Q: How does a small protein grip a stretch of beta strands where greasy side chains lie right beside charged ones? That is the problem posed by this site on the single-stranded DNA-binding protein of Aliarcobacter skirrowii.

The target, possibly one domain of the protein: MNKVILMGRFTKEPEIIELENGGLIAKCCLAKTKRYKKQNGEVVEDTLFIDVVAFNGLADVISKYTKKGSQILIAGELKLENWVSQDGSKKSKHIVQIDDIALLDKKEE

The starting minibinder: SEEEEVEVALADLLVVLARGIVEKFDADTARKIFDFLVRVLKKEIKSPRGKERLREREREAERLVRRHERREERRRRQQ

Predicted starting complex, target first:
């Protein structure tokens, strides 16, 4: 079993990519901040950043209903993304491929 | 099987999570998170035994979320 569940906020506007075959991709970065107190009373913030990707129907939801700073809850699979950078070096990072989302922003205050 | 035991354990976790959720979030947010977790578990739990356990735990956890909603509804009407 490979399942990741995260609640956080988008750090920037989601990038939307339309494929030649009509497929849709949404890419973004999710931030989750944890706050805790040290024994001396100092408040410390620790923030996770992780890139996320969604396809087709979920990408469409993200394109229509989310923006920079949107609070979302995601479920997905942890994956290793690989590429070759401009200088020819091999790069990798872990991402979450989203398979479900919930939009947690409140419309009123 | 080992897979069924994992599924039963995942289903049992739902009630524990619902208790934490209602303690931390307002009723509207707690409902969204709970419904999301139920959807996730329904995708992961395939065996008849796991599905039966999930139905049982979902009913249990649903009562916790509904109690939280009713308590907040009463508070809003008093204000």
């Amino acid at each position: 079993m490979n399942k990741v569940i995260l609640m956080g906020r988008f750090t920037k506007e989601p990038e939307i990519i339309e494929l030649e075959n009509g497929g849709l991709i949404a890419k973004c970065c999710l931030a989750k901040t944890k706050r805790y107190k040290k024994q001396n009373g100092e408040v410390v913030e620790d923030t996770l950043f992780i890139d996320v990707v969604a396809f087709n129907g979920l990408a469409d939801v993200i394109s229509k209903y989310t923006k920079k700073g949107s609070q979302i809850l995601i479920a997905g699979e942890l994956k290793l993304e690989n590429w070759v950078s401009q200088d020819g070096s091999k790069k990798s990072k872990h991402i979450v491929q989203i398979d479900d989302i919930a939009l947690l922003d409140k419309k009123e205050e | 099987s080992e897979e069924e035991e994992v599924e039963v354990a995942l289903a049992d976790l739902l009630v524990v999570l619902a208790r934490g959720i209602v303690e931390k979030f307002d009723a509207d947010t707690a409902r969204k998170i709970f419904d999301f977790l139920v959807r996730v578990l329904k995708k992961e739990i395939k065996s008849p035994r796991g599905k039966e356990r999930l139905r049982e735990r979902e009913r249990e956890a649903e009562r916790l979320v509904r109690r939280h909603e009713r308590r907040e509804e009463r508070r809003r009407r008093q204000q």

A: It has to cover the nonpolar surface without stranding the charges. The target's strands present Ile5, Met7, Leu73, Ile74, Ala75, Ile101, Ala102 and Leu103 alongside the acidic Asp99 and Asp100, while its loops add Met1, Lys3, Leu104, Asp105 and Lys106. The binder meets them mainly with its second helix. All structures and binding effects here are predictions from modelled interfaces, not measurements.

Q: Say we engineer p.Leu37Phe into the binder. Gain, loss, or no real change in binding?

A: A predicted gain. Leu37, in the second helix, only grazes the target's Ile5, whereas Phe37 rests against it, probably because the larger ring spans the gap. The binder's Phe36 also reaches Ile5, and its Lys32 gains a hydrogen bond to the backbone of the target's Leu103, though contacts with the target's Met7 fade. This design becomes the current lead.

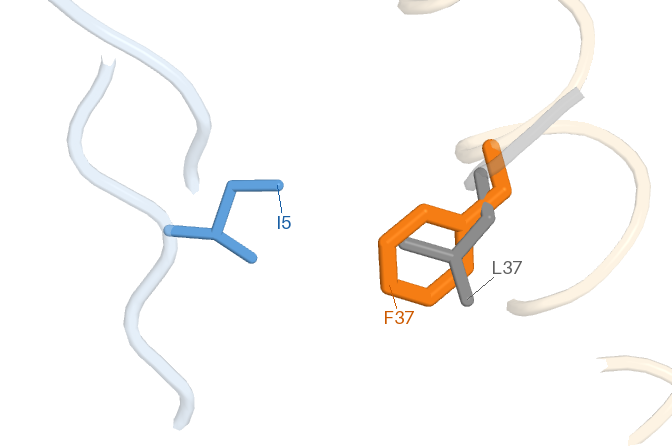
The p.Leu37Phe substitution beside the target's Ile5, with the old side chain gray, the new one orange and target residues blue. Dashes in these pictures mark polar contacts in a single prediction; only those that persist from model to model count as bonds in the text.

Q: Up, down, or flat: how does p.Phe36Gln/p.Arg39Trp/p.Lys43Ser affect binding?

A: Sharply down, by prediction. All three sit in the second helix. In the current lead, Phe36 lies against the target's Ile5, Leu73, Ile74, Ala75, Asp100, Ile101 and Ala102. Arg39 and Lys43 form salt bridges with its Asp100 and hydrogen-bond to the backbones of Ile101 and Asp99, respectively. The variant cannot be placed reliably on the target, and the blame cannot be divided between losing the ring and losing the charges.

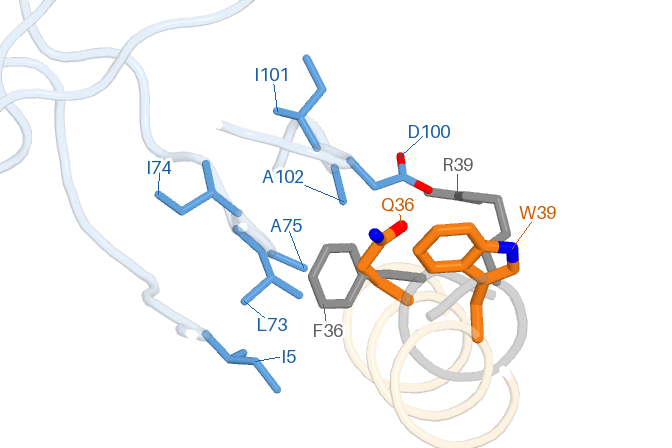
The p.Phe36Gln and p.Arg39Trp substitutions, with the target's Ile5, Leu73 to Ala75 and Asp100 to Ala102.

Q: Would p.Asp28Glu bind less well than the current lead?

A: No, it is expected to bind about as well. Asp28, early in the second helix, has no lasting partner. The longer glutamate just brushes the target's Lys106, apparently too lightly to matter, so the lead is unchanged.

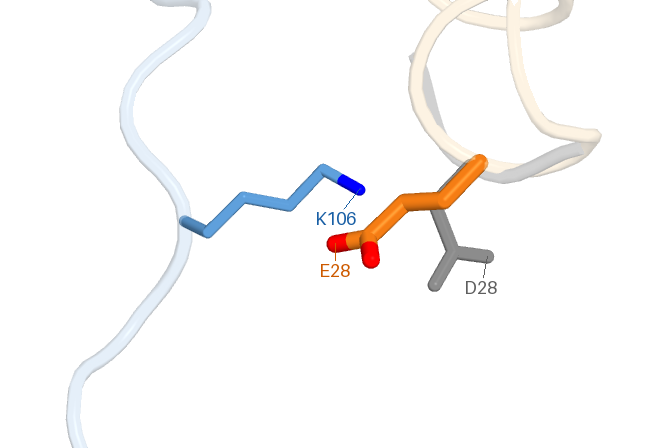
The p.Asp28Glu substitution and the target's Lys106.

Q: Does p.Val40Thr/p.Lys43Ser/p.Arg76Gln improve binding?

A: No, the prediction is a regression. In the second helix, Thr40 leans on the target's Lys3, where valine only skimmed Ala75. Ser43, short and uncharged, gives up lysine's bonds to the target's Asp99 and Asp100 for a faint touch of Lys3. Position 76, in the third helix, stays clear of the target. The lost salt bridge is a plausible cause, though it is not isolated.

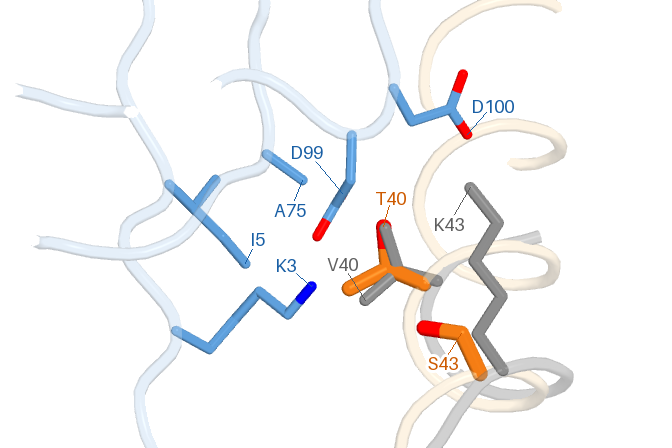
The p.Val40Thr and p.Lys43Ser substitutions, with the target's Lys3, Ile5, Ala75, Asp99 and Asp100.

Q: Take p.Arg39Lys/p.Lys43Phe/p.Arg76Gln. Gain, loss, or no real change?

A: A large predicted loss. Lys39 keeps the salt bridge to the target's Asp100 but lacks arginine's hydrogen bond to the Ile101 backbone. Phe43 finds no partner, and position 76 still has none. The binder regains contact with Met7, but Lys32 lets go of Leu103 and Phe36 of Ile5. An aromatic ring seems a poor replacement for a cation beside two aspartates, although the substitutions may share the cost.

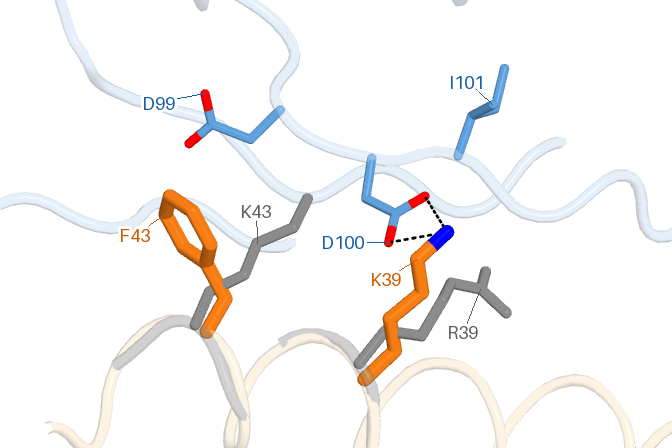
The p.Arg39Lys and p.Lys43Phe substitutions, with the target's Asp99, Asp100 and Ile101.

Q: Is binding up, down, or flat with p.Asp26Ile?

A: Far down in the prediction, with no dependable docked arrangement. Asp26 sits in the loop before the second helix. It pairs with the target's Lys106 in the starting design but has no consistent partner in the current lead, so contacts do not explain the drop. Aspartate often caps the start of a helix, which isoleucine cannot do, so the damage may lie within the binder.

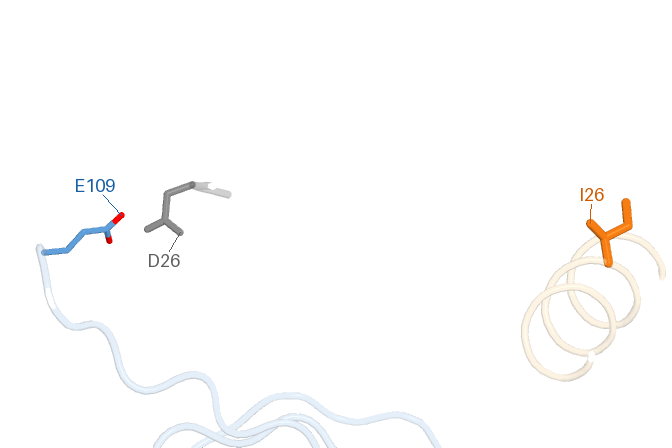
The p.Asp26Ile variant laid onto the earlier design's pose, with the target's Glu109.

Q: Would p.Lys32Arg/p.Phe37Arg/p.Arg76Asn bind less well than the current lead?

A: Yes, less well, as modelled. Arg32 keeps the hydrogen bond to the target's Leu103 backbone and adds one to that of Asp105, while Asn76 stays out of contact. Arg37 still lies against Ile5, but brings a charge to a nonpolar spot, which may be the trouble. The binder's Phe25 recovers Met7, while Phe36 loses Ile5 and Lys43 loses its bond to Asp99.

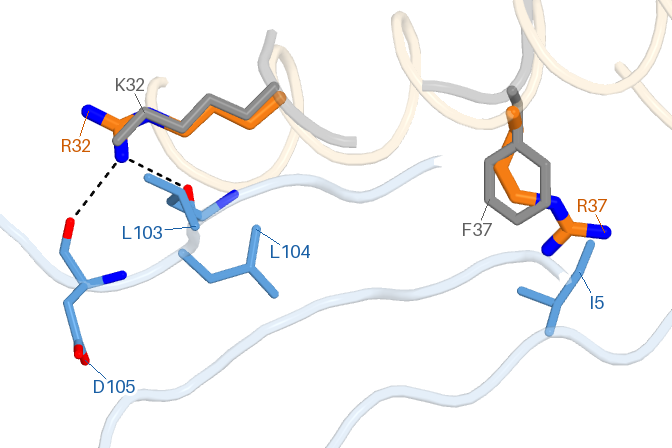
The p.Lys32Arg and p.Phe37Arg substitutions, with the target's Ile5, Leu103, Leu104 and Asp105.

Q: Is p.Phe36Lys an improvement?

A: No, a severe predicted regression, and the complex has no trustworthy structure. This substitution isolates position 36. A flexible, charged chain presumably cannot replace a broad ring on the largely nonpolar patch around the target's Leu73, Ala75 and Ala102, even with Asp100 nearby.

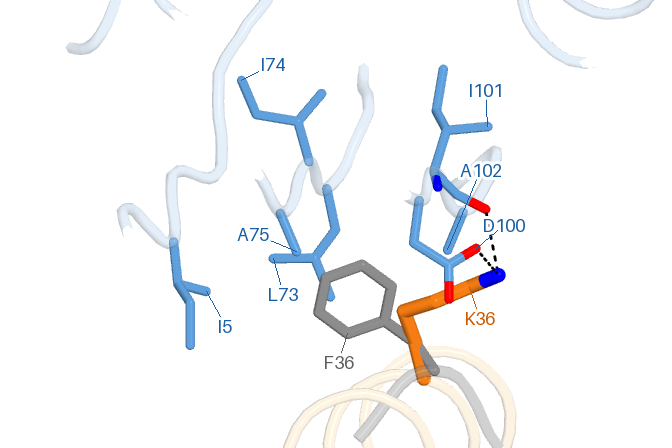
The p.Phe36Lys substitution, with the target's Ile5, Leu73 to Ala75 and Asp100 to Ala102.

Q: Suppose we introduce p.Phe36Val/p.Lys43Gln/p.Arg76His. Gain, loss, or no real change?

A: A heavy loss is predicted. Val36 reaches only the target's Leu73 and Asp100, leaving much of the ring's footprint bare. Gln43 trades lysine's bonds to Asp99 and Asp100 for a hydrogen bond to Lys3, and His76 touches nothing on the target. Added contacts with Met1 and Met7 do not compensate. Being hydrophobic may not be enough at position 36, though a charge is lost here too.

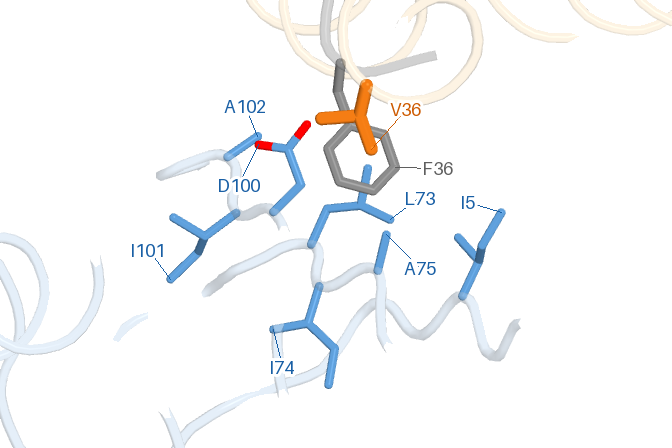
The p.Phe36Val substitution, with the target's Ile5, Leu73 to Ala75 and Asp100 to Ala102.

Q: Up, down, or flat for p.Lys32Glu/p.Phe36Val/p.Arg76Tyr?

A: Steeply down, by prediction, and the binder's placement becomes uncertain. Glutamate cannot donate the hydrogen bond that Lys32 gives to the target's Leu103 backbone, and valine again shrinks the side chain at 36. Arg76 has no target contact to lose. The separate effects remain unresolved.

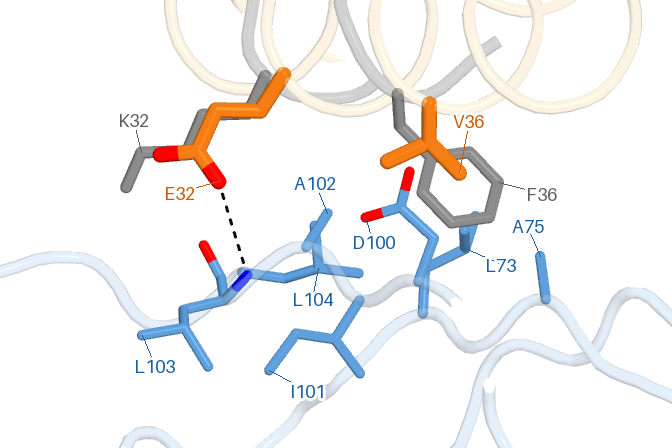
The p.Lys32Glu and p.Phe36Val substitutions, with the target's Leu73, Ala75 and Asp100 to Leu104.

Q: Would p.Val6Leu/p.Ala9Gly/p.Asp28Glu bind less well than the current lead?

A: No, it is predicted to bind better. Glu28 now forms a salt bridge with the target's Lys106, which Asp28 did not. Positions 6 and 9, in the first helix, do not engage the target before or after. Since p.Asp28Glu alone makes no real difference, it cannot take sole credit, and the other substitutions may alter how the helices settle together. All three carry forward with Phe37 as the current lead.

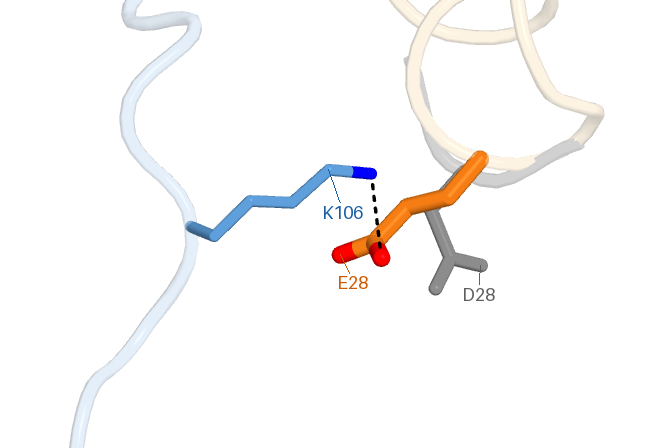
The p.Asp28Glu substitution beside the target's Lys106.

Q: Does p.Lys43Arg improve binding?

A: No, predicted binding is neither better nor worse. Lys43 bonds to the target's Asp99 backbone and pairs with Asp100. Arg43 forms salt bridges with both aspartates, but approaches the target's positive Lys3, while the binder's Glu44 ends up near the negative Asp99. Attraction and repulsion may cancel. The lead keeps lysine.

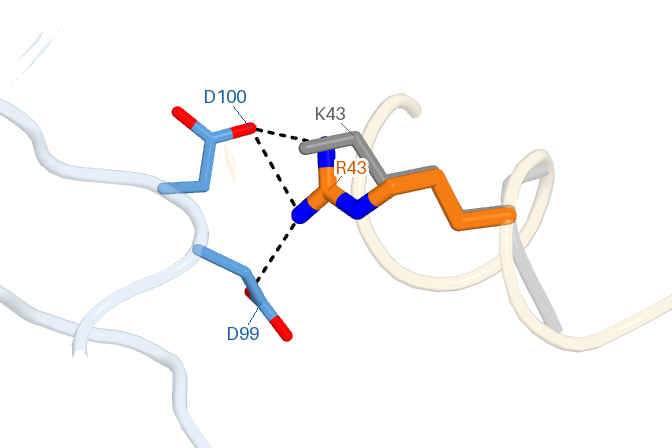
The p.Lys43Arg substitution, with the target's Asp99 and Asp100.

Q: Say we make p.Phe37Ile. Gain, loss, or no real change?

A: A predicted loss. Ile37 still meets the target's Ile5, but the binder's Phe36 no longer does, and its Thr29 loses a hydrogen bond to Lys106. Together with the leucine result, this suggests that the ring seats the helix better than a smaller aliphatic side chain.

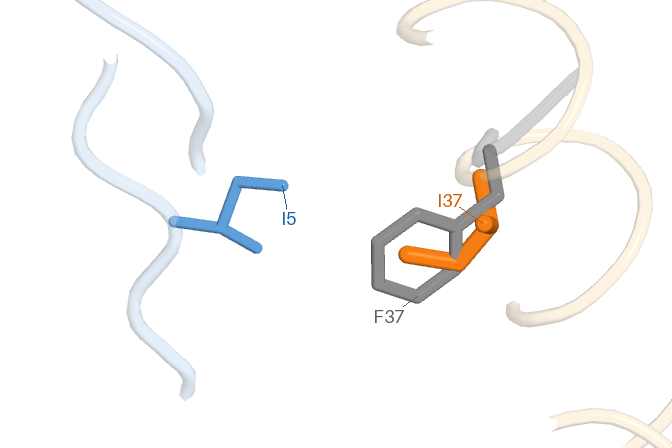
The p.Phe37Ile substitution and the target's Ile5.

Q: Does p.Arg71Glu send binding up, down, or leave it flat?

A: Flat, in the prediction. Position 71 lies in the third helix, and neither side chain engages the target, which probably explains why reversing the charge is tolerated. The binder's Ile33 slips off the target's Leu104 at no evident cost. The lead stands.

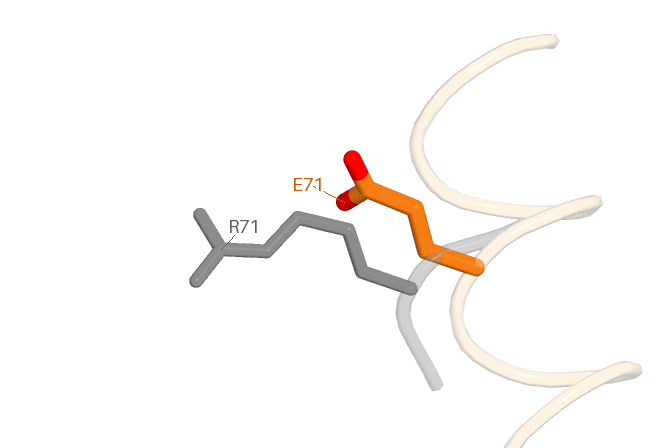
The p.Arg71Glu substitution, with no target residue close enough to be drawn.

Q: Would p.Ala18Val/p.Glu52Arg/p.Arg71Glu bind less well than the current lead?

A: No, about as well, as computed. Position 18 in the first helix and positions 52 and 71 in the third hold no contact with the target in either form. These substitutions are not carried forward.

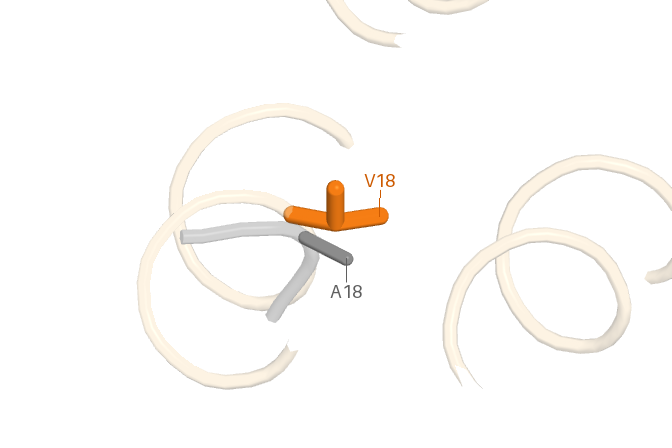
The p.Ala18Val substitution, with no target residue near enough to be drawn.

Q: Is p.Ile33Leu an improvement?

A: No, a large predicted regression. Ile33, in the second helix, nestles against the target's Met7, Leu73 and Leu104. Leu33 loses Met7 and only skims the other two. The side chains are isomers, so shape is the likely explanation: branching next to the backbone seems to put carbon where this surface needs it.

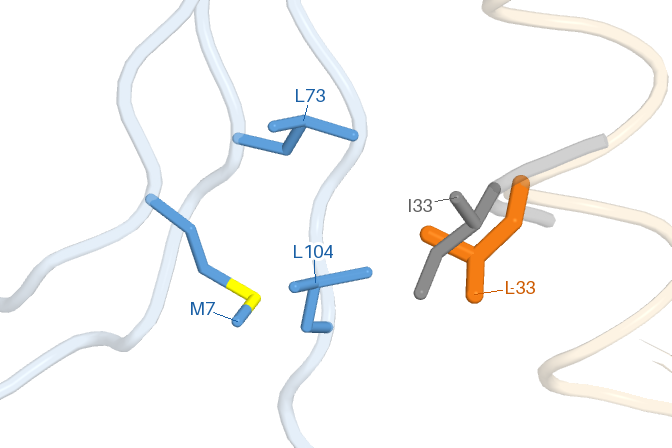
The p.Ile33Leu substitution, with the target's Met7, Leu73 and Leu104.

Q: Consider p.Asp26Ser/p.Arg39Lys/p.Glu44Met. Gain, loss, or no real change?

A: A loss is predicted. In the current lead, Asp26 pairs with the target's Lys106, and serine drops that salt bridge. Lys39 keeps Asp100 but again misses the Ile101 backbone. Met44, in the second helix, lies against the target's Met1 and Lys3 but cannot pair with Lys3 as glutamate does. The binder's Val40 and Lys43 settle closer, while Leu10, Thr29 and Phe36 lose contacts. Extra packing apparently fails to repay the lost polar bonds, though no single substitution can be blamed.

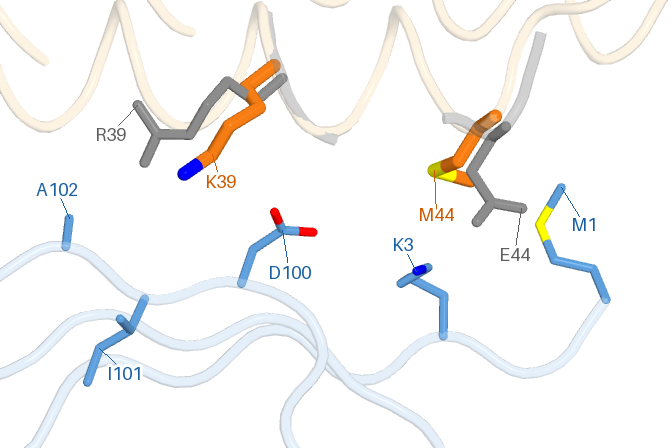
The p.Arg39Lys and p.Glu44Met substitutions, with the target's Met1, Lys3 and Asp100 to Ala102.

Q: Up, down, or flat with p.Phe36Gly?

A: Far down, by prediction, and no convincing complex emerges. Glycine removes the whole ring that covers the target's strands, and it also tends to loosen a helix. Both could contribute.

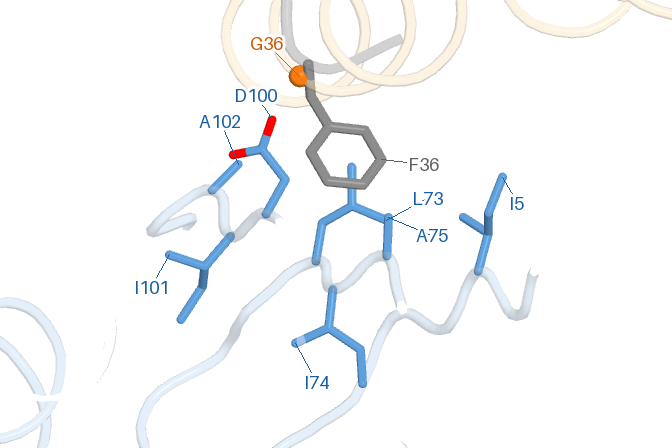
The p.Phe36Gly substitution, with the target's Ile5, Leu73 to Ala75 and Asp100 to Ala102.

Q: Which design comes out best overall?

A: The one carrying p.Val6Leu/p.Ala9Gly/p.Asp28Glu/p.Leu37Phe. It is predicted to bind better than the start, and its interface is modelled with confidence.

Its sequence: SEEEELEVGLADLLVVLARGIVEKFDAETARKIFDFFVRVLKKEIKSPRGKERLREREREAERLVRRHERREERRRRQQ

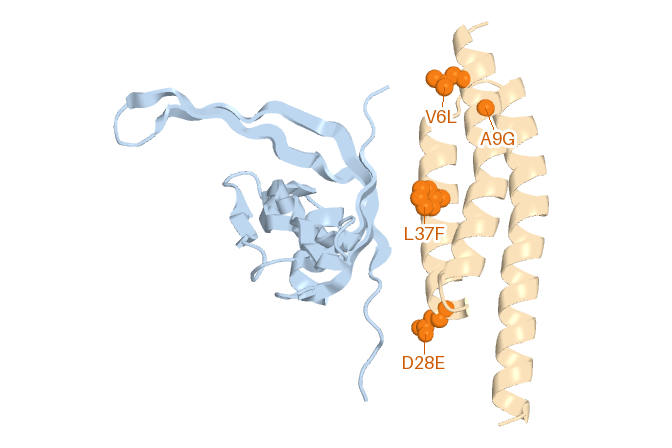
The whole final complex, with the target pale blue, the binder pale orange and the side chains that differ from the start as orange spheres.

Q: What does this target want from a binder?

A: The predictions favor a helix with a closely fitted hydrophobic face. That means Phe36 over the strands around the target's Leu73 and Ala75, Phe37 against Ile5, and beta-branched Ile33 among Met7, Leu73 and Leu104.

Around that core they favor complementary polar groups, although much of this evidence comes from combined substitutions. The binder's Arg39 and a lysine or arginine at 43 face the target's Asp100 and nearby backbone, and Lys32 bonds to the Leu103 backbone. Glu44 pairs with the target's Lys3, while Asp26 and Glu28 pair with Lys106.

They disfavor smaller or charged side chains at 36 and 37, leucine at 33, isoleucine at 26, and removing the positive charge at 43. The charge reversals tried in the third helix, away from the target, leave predicted binding essentially unchanged.